# Designing a minibinder against EutN

The surface this binder covers on EutN, a bacterial ethanolamine utilization protein, combines a largely nonpolar patch, a serine-rich loop and the exposed edge of a β-strand. The binder is an 86-residue miniprotein. Both the structures and the effects on binding come from computation rather than measurement, so they may be mistaken.

Target sequence: MIIARVVGSVVSTSKAEKLQGKKLLVIQPLDMNTIENDGKPLVSIDTVGSGVGEVVMVVSGSSARQTLSTEGTPVDSAIVGIIDHIEIEGKLTFENKGG

Starting binder: DNSPVPILVEILYSLFFQGGGLKISIRAESLKKALKSLGFEDLADPIVEFQKKSTGKNFRENFQKLLKKLSKKERDYFEEFIAENQ

In silico complex, binder last:
Amino acid sequence: MIIARVVGSVVSTSKAEKLQGKKLLVIQPLDMNTIENDGKPLVSIDTVGSGVGEVVMVVSGSSARQTLSTEGTPVDSAIVGIIDHIEIEGKLTFENKGG
Amino acid sequence: DNSPVPILVEILYSLFFQGGGLKISIRAESLKKALKSLGFEDLADPIVEFQKKSTGKNFRENFQKLLKKLSKKERDYFEEFIAENQ
């Protein structure tokens, strides 16, 4: 599991993806303590209808819903929630202020 | 296998068993959408309610109630996942 910020979307040419109603988003991984960028951007399946700028929870690896769900694009992670806040050891590291 | 069970288990682990004093509050509507999209609509309200109401004292009792709503396959996978991620 990682947390990330949605930074863009992927324009899909696959009819199968359009029929499923799921979108591919570009996400930027974040450090949970600092909320700074932590790694390179990834493509993830959006199951929740998130938008650019939102901080999301992402599950991946052997838990990925679908690997290679799109032709030519390896996708092995899914956005499973929009984060309202994160606490670590009772300290608030992230809070969604709605703006 | 394209089963969504591993994703469900990782969601539960990440929200409730991650350790290190980590608490992630997920917007209820988004968590319900994810669970519905993955085929777990009947678990959406129970899981959201558990996130809202569970504290250290009642956590174990309430989580056992949530586990009873899972299928045998889902519970078996969760137990294996916990054992591998200790």
């Amino acid at each position: 599991m990682i947390i990330a910020r949605v930074v863009g979307s992927v324009v899909s040419t696959s009819k199968a993806e359009k029929l499923q109603g799921k979108k591919l988003l570009v996400i930027q991984p974040l450090d949970m303590n600092t909320i700074e960028n932590d790694g390179k951007p990834l493509v993830s399946i959006d199951t929740v209808g998130s938008g650019v700028g939102e901080v999301v929870m992402v599950v991946s690896g052997s838990s990925a819903r679908q690997t290679l769900s799109t032709e030519g694009t390896p996708v092995d992670s899914a956005i499973v929630g929009i984060i309202d806040h994160i606490e670590i050891e009772g300290k608030l590291t992230f809070e969604n202020k709605g703006g | 296998d394209n089963s969504p069970v591993p994703i469900l288990v990782e969601i539960l682990y990440s929200l409730f068993f991650q350790g290190g004093g980590l608490k992630i509050s997920i917007r209820a509507e988004s968590l319900k959408k994810a669970l519905k999209s993955l085929g777990f609509e009947d678990l959406a309200d129970p899981i959201v309610e558990f996130q809202k109401k569970s504290t250290g004292k009642n956590f174990r009792e309430n989580f056992q109630k949530l586990l009873k709503k899972l299928s045998k396959k889902e519970r078996d996978y969760f137990e294996e996942f916990i054992a591998e991620n200790q």

The binder's helix 1 runs from the target's Ser63 across Val59, Val80, Met57 and Met1. Its strand 1 pairs with the target's edge strand around His85, and its helix 2 rests on the target's Val48, Val80, Gly81 and Ile82. Each candidate carries one or two substitutions in the binder and is compared with the baseline, the best design so far.

## Helix 1 and the nonpolar patch

Ile7Gln with Ile11Phe is predicted to be unfavorable for binding. In helix 1, Ile7 rests against the target's Ser63, which Gln7 only grazes, while Phe11 keeps the contact with target Val80. The binder's Glu10 and Ser14 also lose contacts, suggesting a shifted helix, though either substitution could be responsible. The starting design remains the baseline.

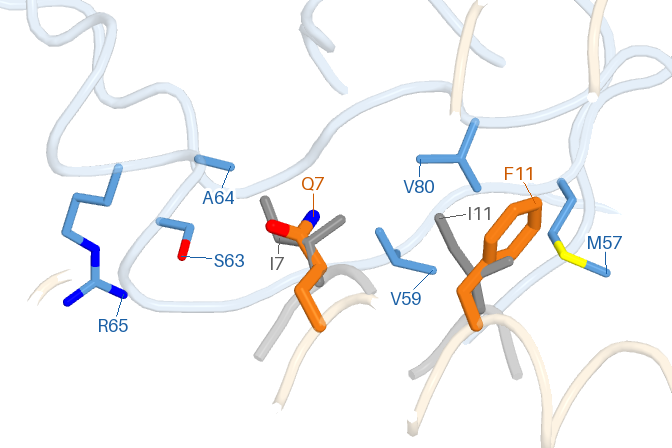
Ile7Gln and Ile11Phe near target Met57, Val59, Ser63 and Val80, with old side chains in gray, new ones in orange and target residues in blue. Here and below, any dashes link polar atoms that lie close in one sampled model; the description keeps to bonds found in a majority of the models.

Together, Ile11Leu and Ile26Gln weaken predicted binding and are dropped. Leu11 still meets the target's Val80. In strand 1, Ile26 lies against target Met57, Gly81 and Ile83, and Gln26 loses Ile83. A polar amide is probably a poor match for these nonpolar neighbors, although the leucine may contribute too.

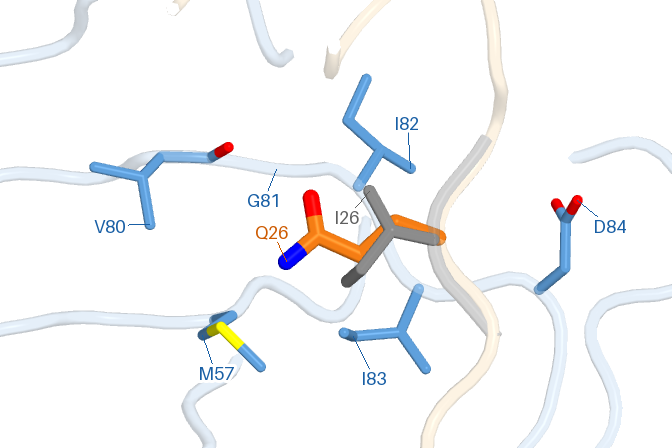
Ile26Gln beside target Met57, Gly81 and Ile83.

Ile11Phe alone seems to diminish affinity in the model. The ring keeps target Val80 and adds Met57, while the binder's Glu10 loses its hydrogen bond to the backbone of target Met1. More contact need not mean a better fit: a rigid ring may suit this space less well than isoleucine, which stays.

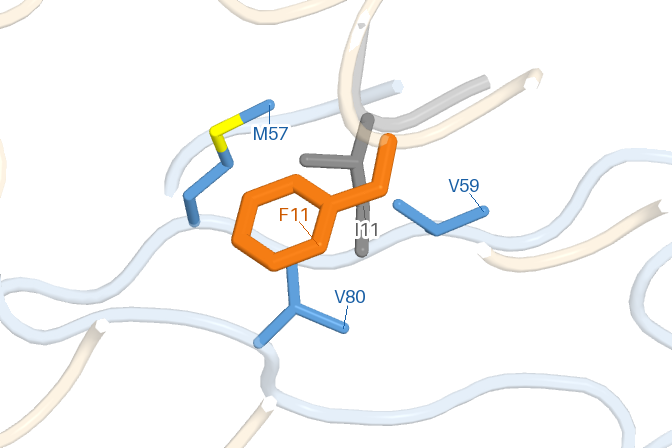
Ile11Phe with target Met57, Val59 and Val80.

## Helix 2 and its neighbors

Between Ser30Phe and the baseline, the predicted advantage goes to the baseline. Ser30, in helix 2, fits against target Val48, Gly81 and Ile82 and hydrogen-bonds to the Ile82 backbone. Phenylalanine loses that bond and the Gly81 contact, and the binder's Arg27 loses its salt bridge to target Glu54. The site appears to suit a small polar side chain.

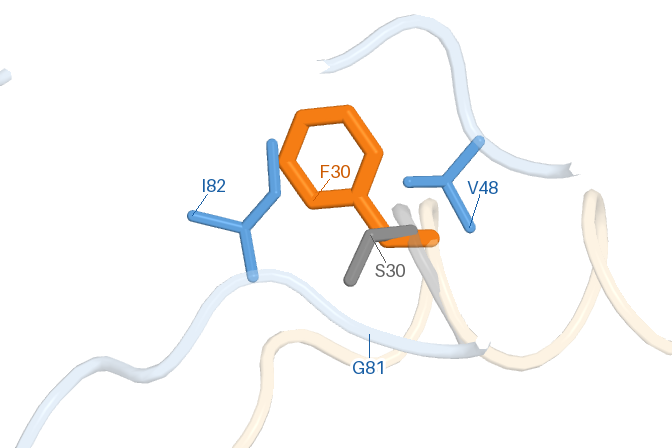
Ser30Phe against target Val48, Gly81 and Ile82.

Ile26Tyr with Ser30Trp is computed to be strongly unfavorable for binding and is discarded. The model cannot place this candidate on the target with confidence, so there are no new contacts to read. Both original residues touch the target's Gly81, and large rings there plausibly prevent a close approach.

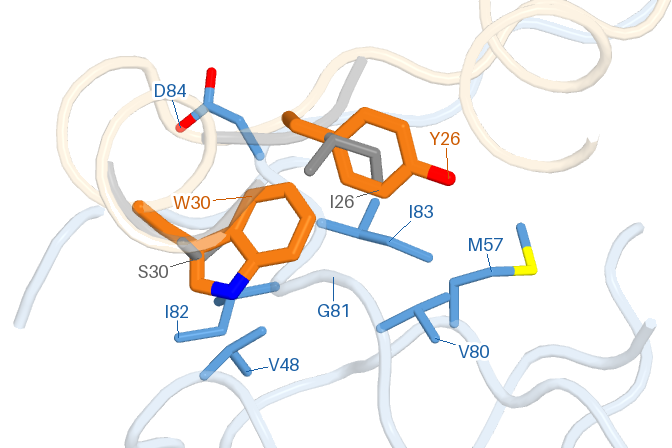
Ile26Tyr and Ser30Trp around target Val48, Met57, Gly81 and Ile82.

What Leu15Pro and Ala34Pro do to predicted binding is weaken it sharply, and neither is kept. Position 15 loses its hold on target Met57, and position 34 moves from target Val80 to Val48. Proline lacks the backbone NH that a helix relies on, so distortion of helix 1, helix 2 or both is a likely cause.

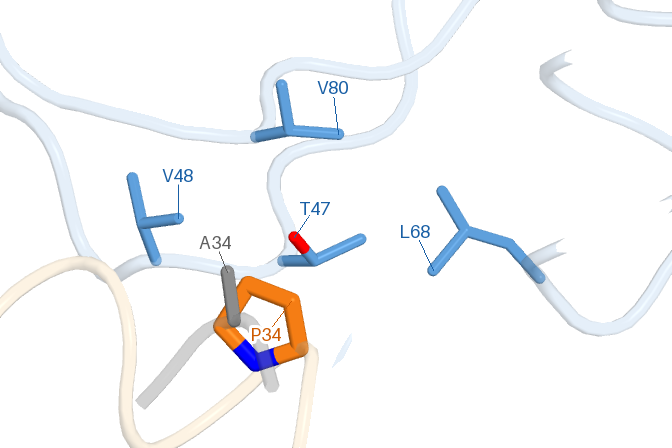
Ala34Pro near target Thr47, Val48 and Val80.

Arg27His with Ser30Lys appears to lower modelled affinity, leaving the baseline in place. In the loop after strand 1, His27 keeps the backbone hydrogen bond to target Ile82 but lacks arginine's salt bridges to Glu54 and Asp84. Lys30 bonds to the backbone of target Val48 and Gly49 instead of Ile82. Either loss could matter, and the new bonds apparently do not compensate.

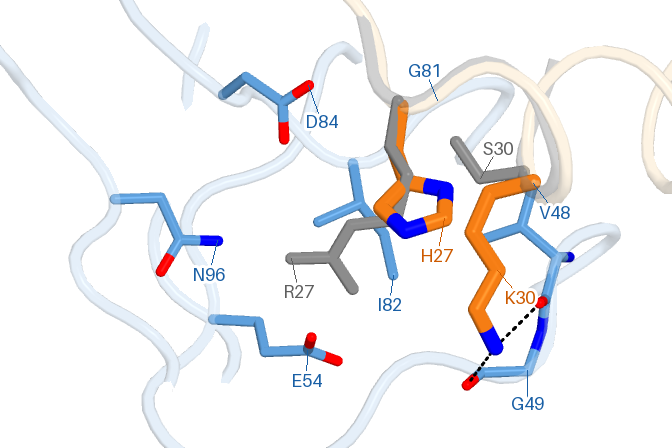
Arg27His and Ser30Lys among target Val48, Gly49, Glu54, Ile82 and Asp84.

## Around the serine-rich loop

Phe81Tyr against the baseline is a predicted tie, so phenylalanine stays. This binder position is in helix 5, where neither ring makes a lasting contact with the target. The added hydroxyl seems to have nothing to engage.

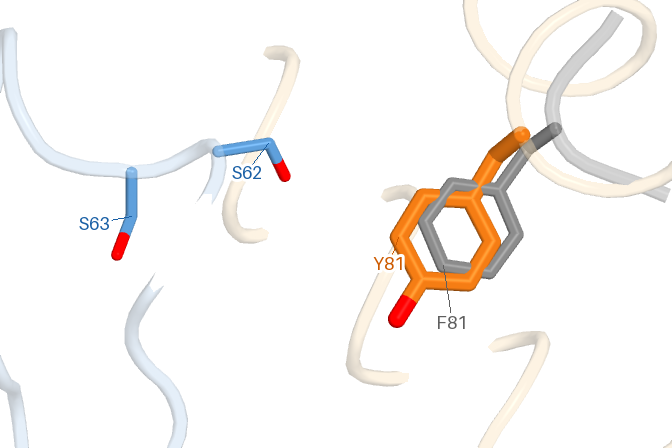
Phe81Tyr with target Ser62 and Ser63.

Glu10Arg is expected to be neutral for binding and is not adopted. Both side chains lie against target Val59, and arginine swaps the hydrogen bond to the Met1 backbone for one to the Ser60 backbone. Tolerance of a charge reversal suggests that this helix 1 position does not depend on a particular charge.

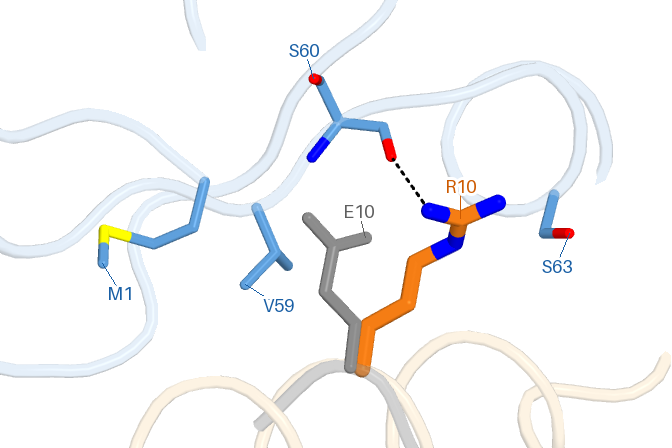
Glu10Arg near target Met1, Val59 and Ser60.

## Where the helices meet Met57 and Val80

The effect of Glu10Ala with Leu31Pro is a large drop in predicted binding, and the pair is set aside. Ala10 touches target Met57 in place of Met1 and Val59, and Pro31 loses leucine's marginal contact with Val80. The binder's Ile11 and Leu15 also come off their partners. A proline disturbing helix 2 could explain this rearrangement, but alanine's share is unknown.

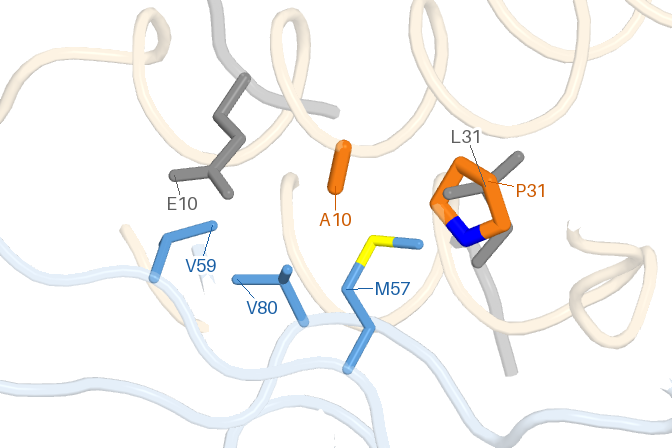
Glu10Ala and Leu31Pro with target Met57, Val59 and Val80, the old binder laid onto the new pose.

Leu15Val with Ala34Tyr seems to reduce predicted affinity and is not retained. Val15 still touches target Met57, while Tyr34 keeps Val80, adds Val48 and hydrogen-bonds to Thr67. These gains do not explain the decline. Valine's lower preference for helices or tyrosine's bulk might be responsible.

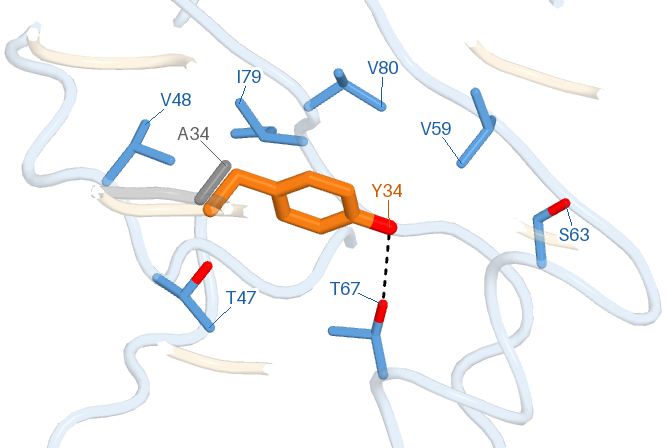
Ala34Tyr among target Val48, Thr67 and Val80.

## Strand 1 and the flanking helices

Ile24Leu and the baseline come out level in predicted binding, so isoleucine stays. This strand 1 side chain keeps target Met1 and trades Ile83 for Ile86. Exchanging one nonpolar contact for another apparently costs little.

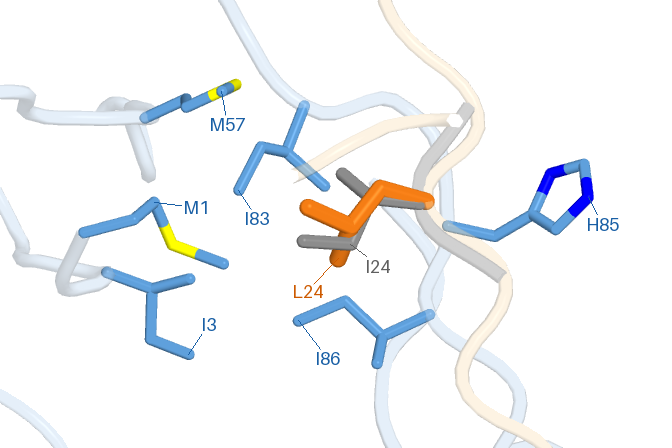
Ile24Leu beside target Met1, Ile83 and Ile86.

Glu10Thr with Ala34Met is neutral for computed binding and is not carried forward. Thr10 keeps target Val59 without the bond to Met1, and Met34 reaches Val48 as well as Val80. Position 34 can apparently accommodate a longer, flexible side chain, although a gain at one site could mask a loss at the other.

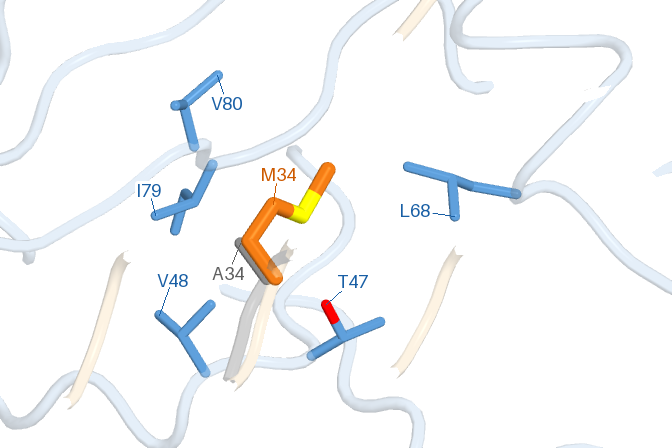
Ala34Met near target Val48 and Val80.

Leu38Val leaves predicted binding as it is, and the baseline stands. Neither residue at this helix 2 position contacts the target steadily. The binder's Glu10 again loses its bond to target Met1, which suggests that this bond alone does not account for the cost of Ile11Phe.

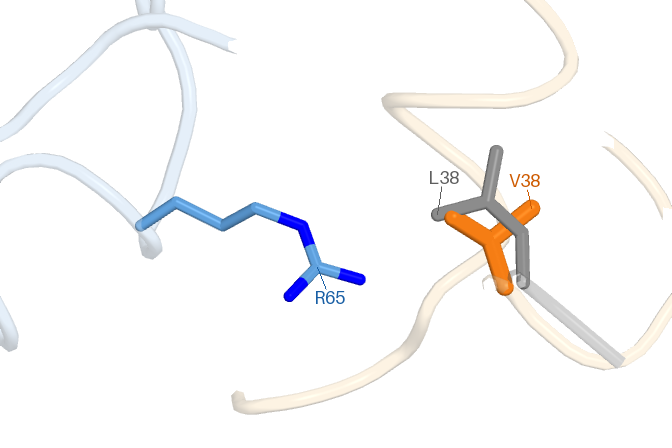
Leu38Val with target Arg65.

## The start of helix 1 and the rim of the interface

Ile7Met seems to enhance affinity in the model and becomes the new baseline. Where isoleucine touches only target Ser63, methionine settles against Val59, Ser60 and Ala78. The binder's Ile11 also gains target Val59, Glu10 bonds to the Gly61 backbone, and Ser37 meets Thr47. A flexible, unbranched, nonpolar chain probably reaches surface that isoleucine cannot. Glutamine has a similar shape, but its polar tip may explain why it makes no such contacts in the earlier pair.

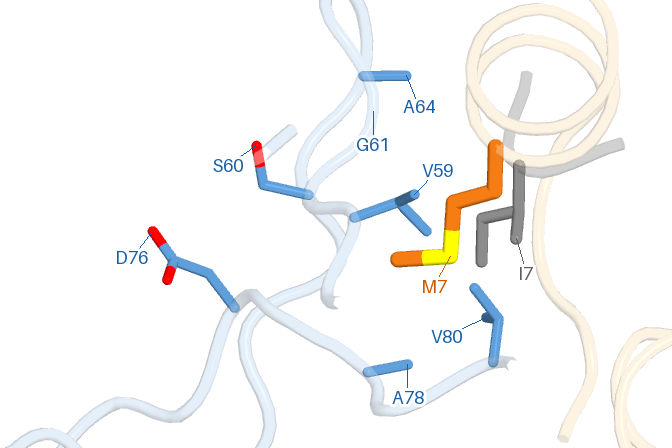
Ile7Met against target Val59, Ser60 and Ala78.

Comparing Ser37Thr with the Met7 baseline gives a predicted tie, so serine stays. Both residues touch target Thr47 from helix 2, and the extra methyl group finds no new partner.

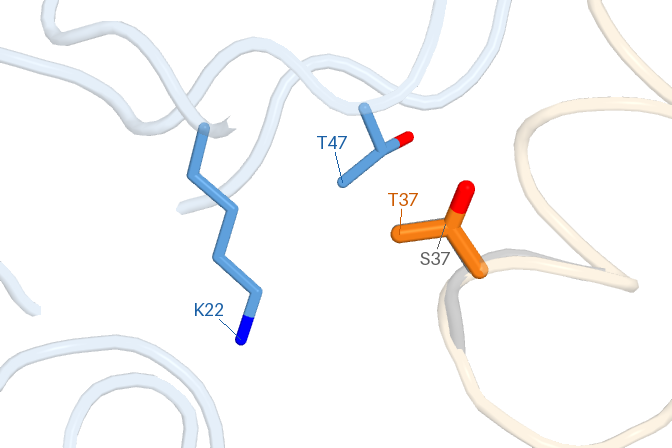
Ser37Thr near target Thr47 and Lys22.

## The edge strand and the loops

Ser25Ala with Arg27Lys is predicted to be neutral for binding, and the baseline is unchanged. Ala25 preserves the hydrogen bonds to target Asp84 and His85, which run between backbones and need no hydroxyl. Lys27 gives up the salt bridge to target Glu54, but keeps the one to Asp84 and touches Asn96. Unlike histidine, lysine is reliably charged, which may be enough here.

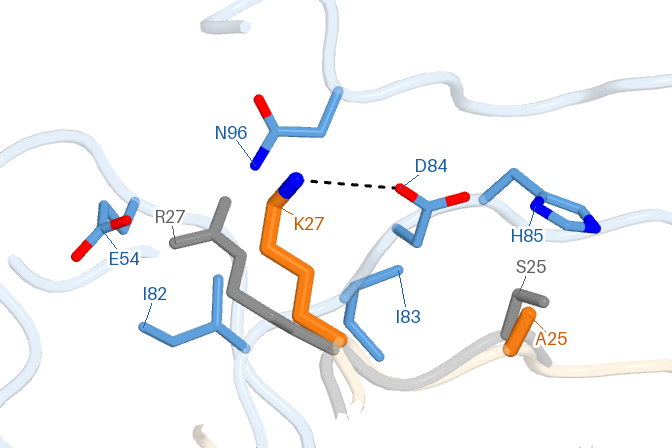
Ser25Ala and Arg27Lys with target Glu54, Asp84, His85 and Asn96.

What Pro6Lys with Arg27Lys does to predicted binding is strengthen it, and both are kept. In the Met7 baseline, Pro6 touches target Gly61, and Lys6 does the same. Lys27 repeats its contacts from the previous candidate, and the binder's Phe81 now reaches target Ser62. The earlier tie with Lys27 points toward position 6, where removing proline may let helix 1 settle. However, neither substitution is tested alone, and the contacts offer little explanation.

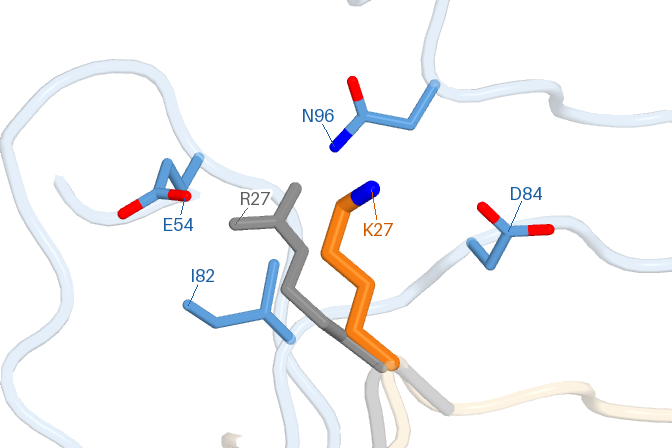
Arg27Lys among target Glu54, Ile82, Asp84 and Asn96.

## The whole interface

The best design overall carries Pro6Lys, Ile7Met and Arg27Lys. It is predicted to bind better than the starting design, with a confidently modelled interface.

Final binder: DNSPVKMLVEILYSLFFQGGGLKISIKAESLKKALKSLGFEDLADPIVEFQKKSTGKNFRENFQKLLKKLSKKERDYFEEFIAENQ

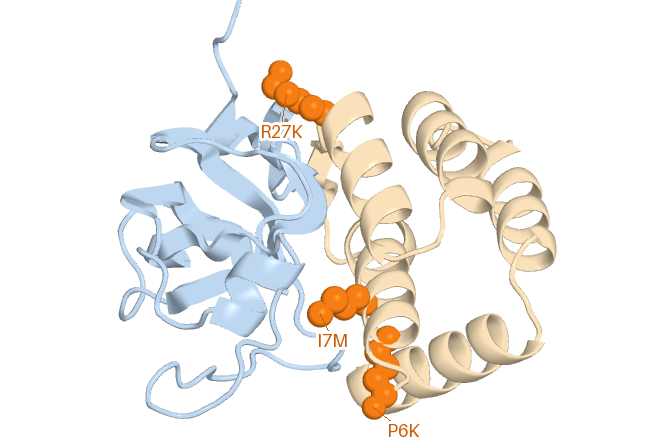
The final complex, with the target in pale blue, the binder in pale orange and the side chains that differ from the start as orange spheres.

Against EutN, the predictions favor aliphatic side chains over the target's Met57, Val59, Ala78 and Val80. Methionine at binder position 7 is the clearest gain, and the best design keeps Ile11, Leu15 and Ile26 on the same patch. Along the target's edge strand, backbone pairing from binder positions 21, 23, 25 and 27 holds the register. The model prefers a small hydrogen-bonding serine at position 30, beside target Gly81 and Ile82, and a positive side chain at position 27, facing target Asp84. Lysine at position 6 is favored in combination with Lys27.

Binder positions 10, 24, 25, 37, 38 and 81 appear more tolerant, and position 34 seems to accept alanine or methionine. The predictions argue against phenylalanine at positions 11 and 30. With less certainty, because the evidence comes from paired substitutions, they also discourage polar or bulky residues at position 26, long side chains at position 30, and prolines introduced into helices 1 and 2.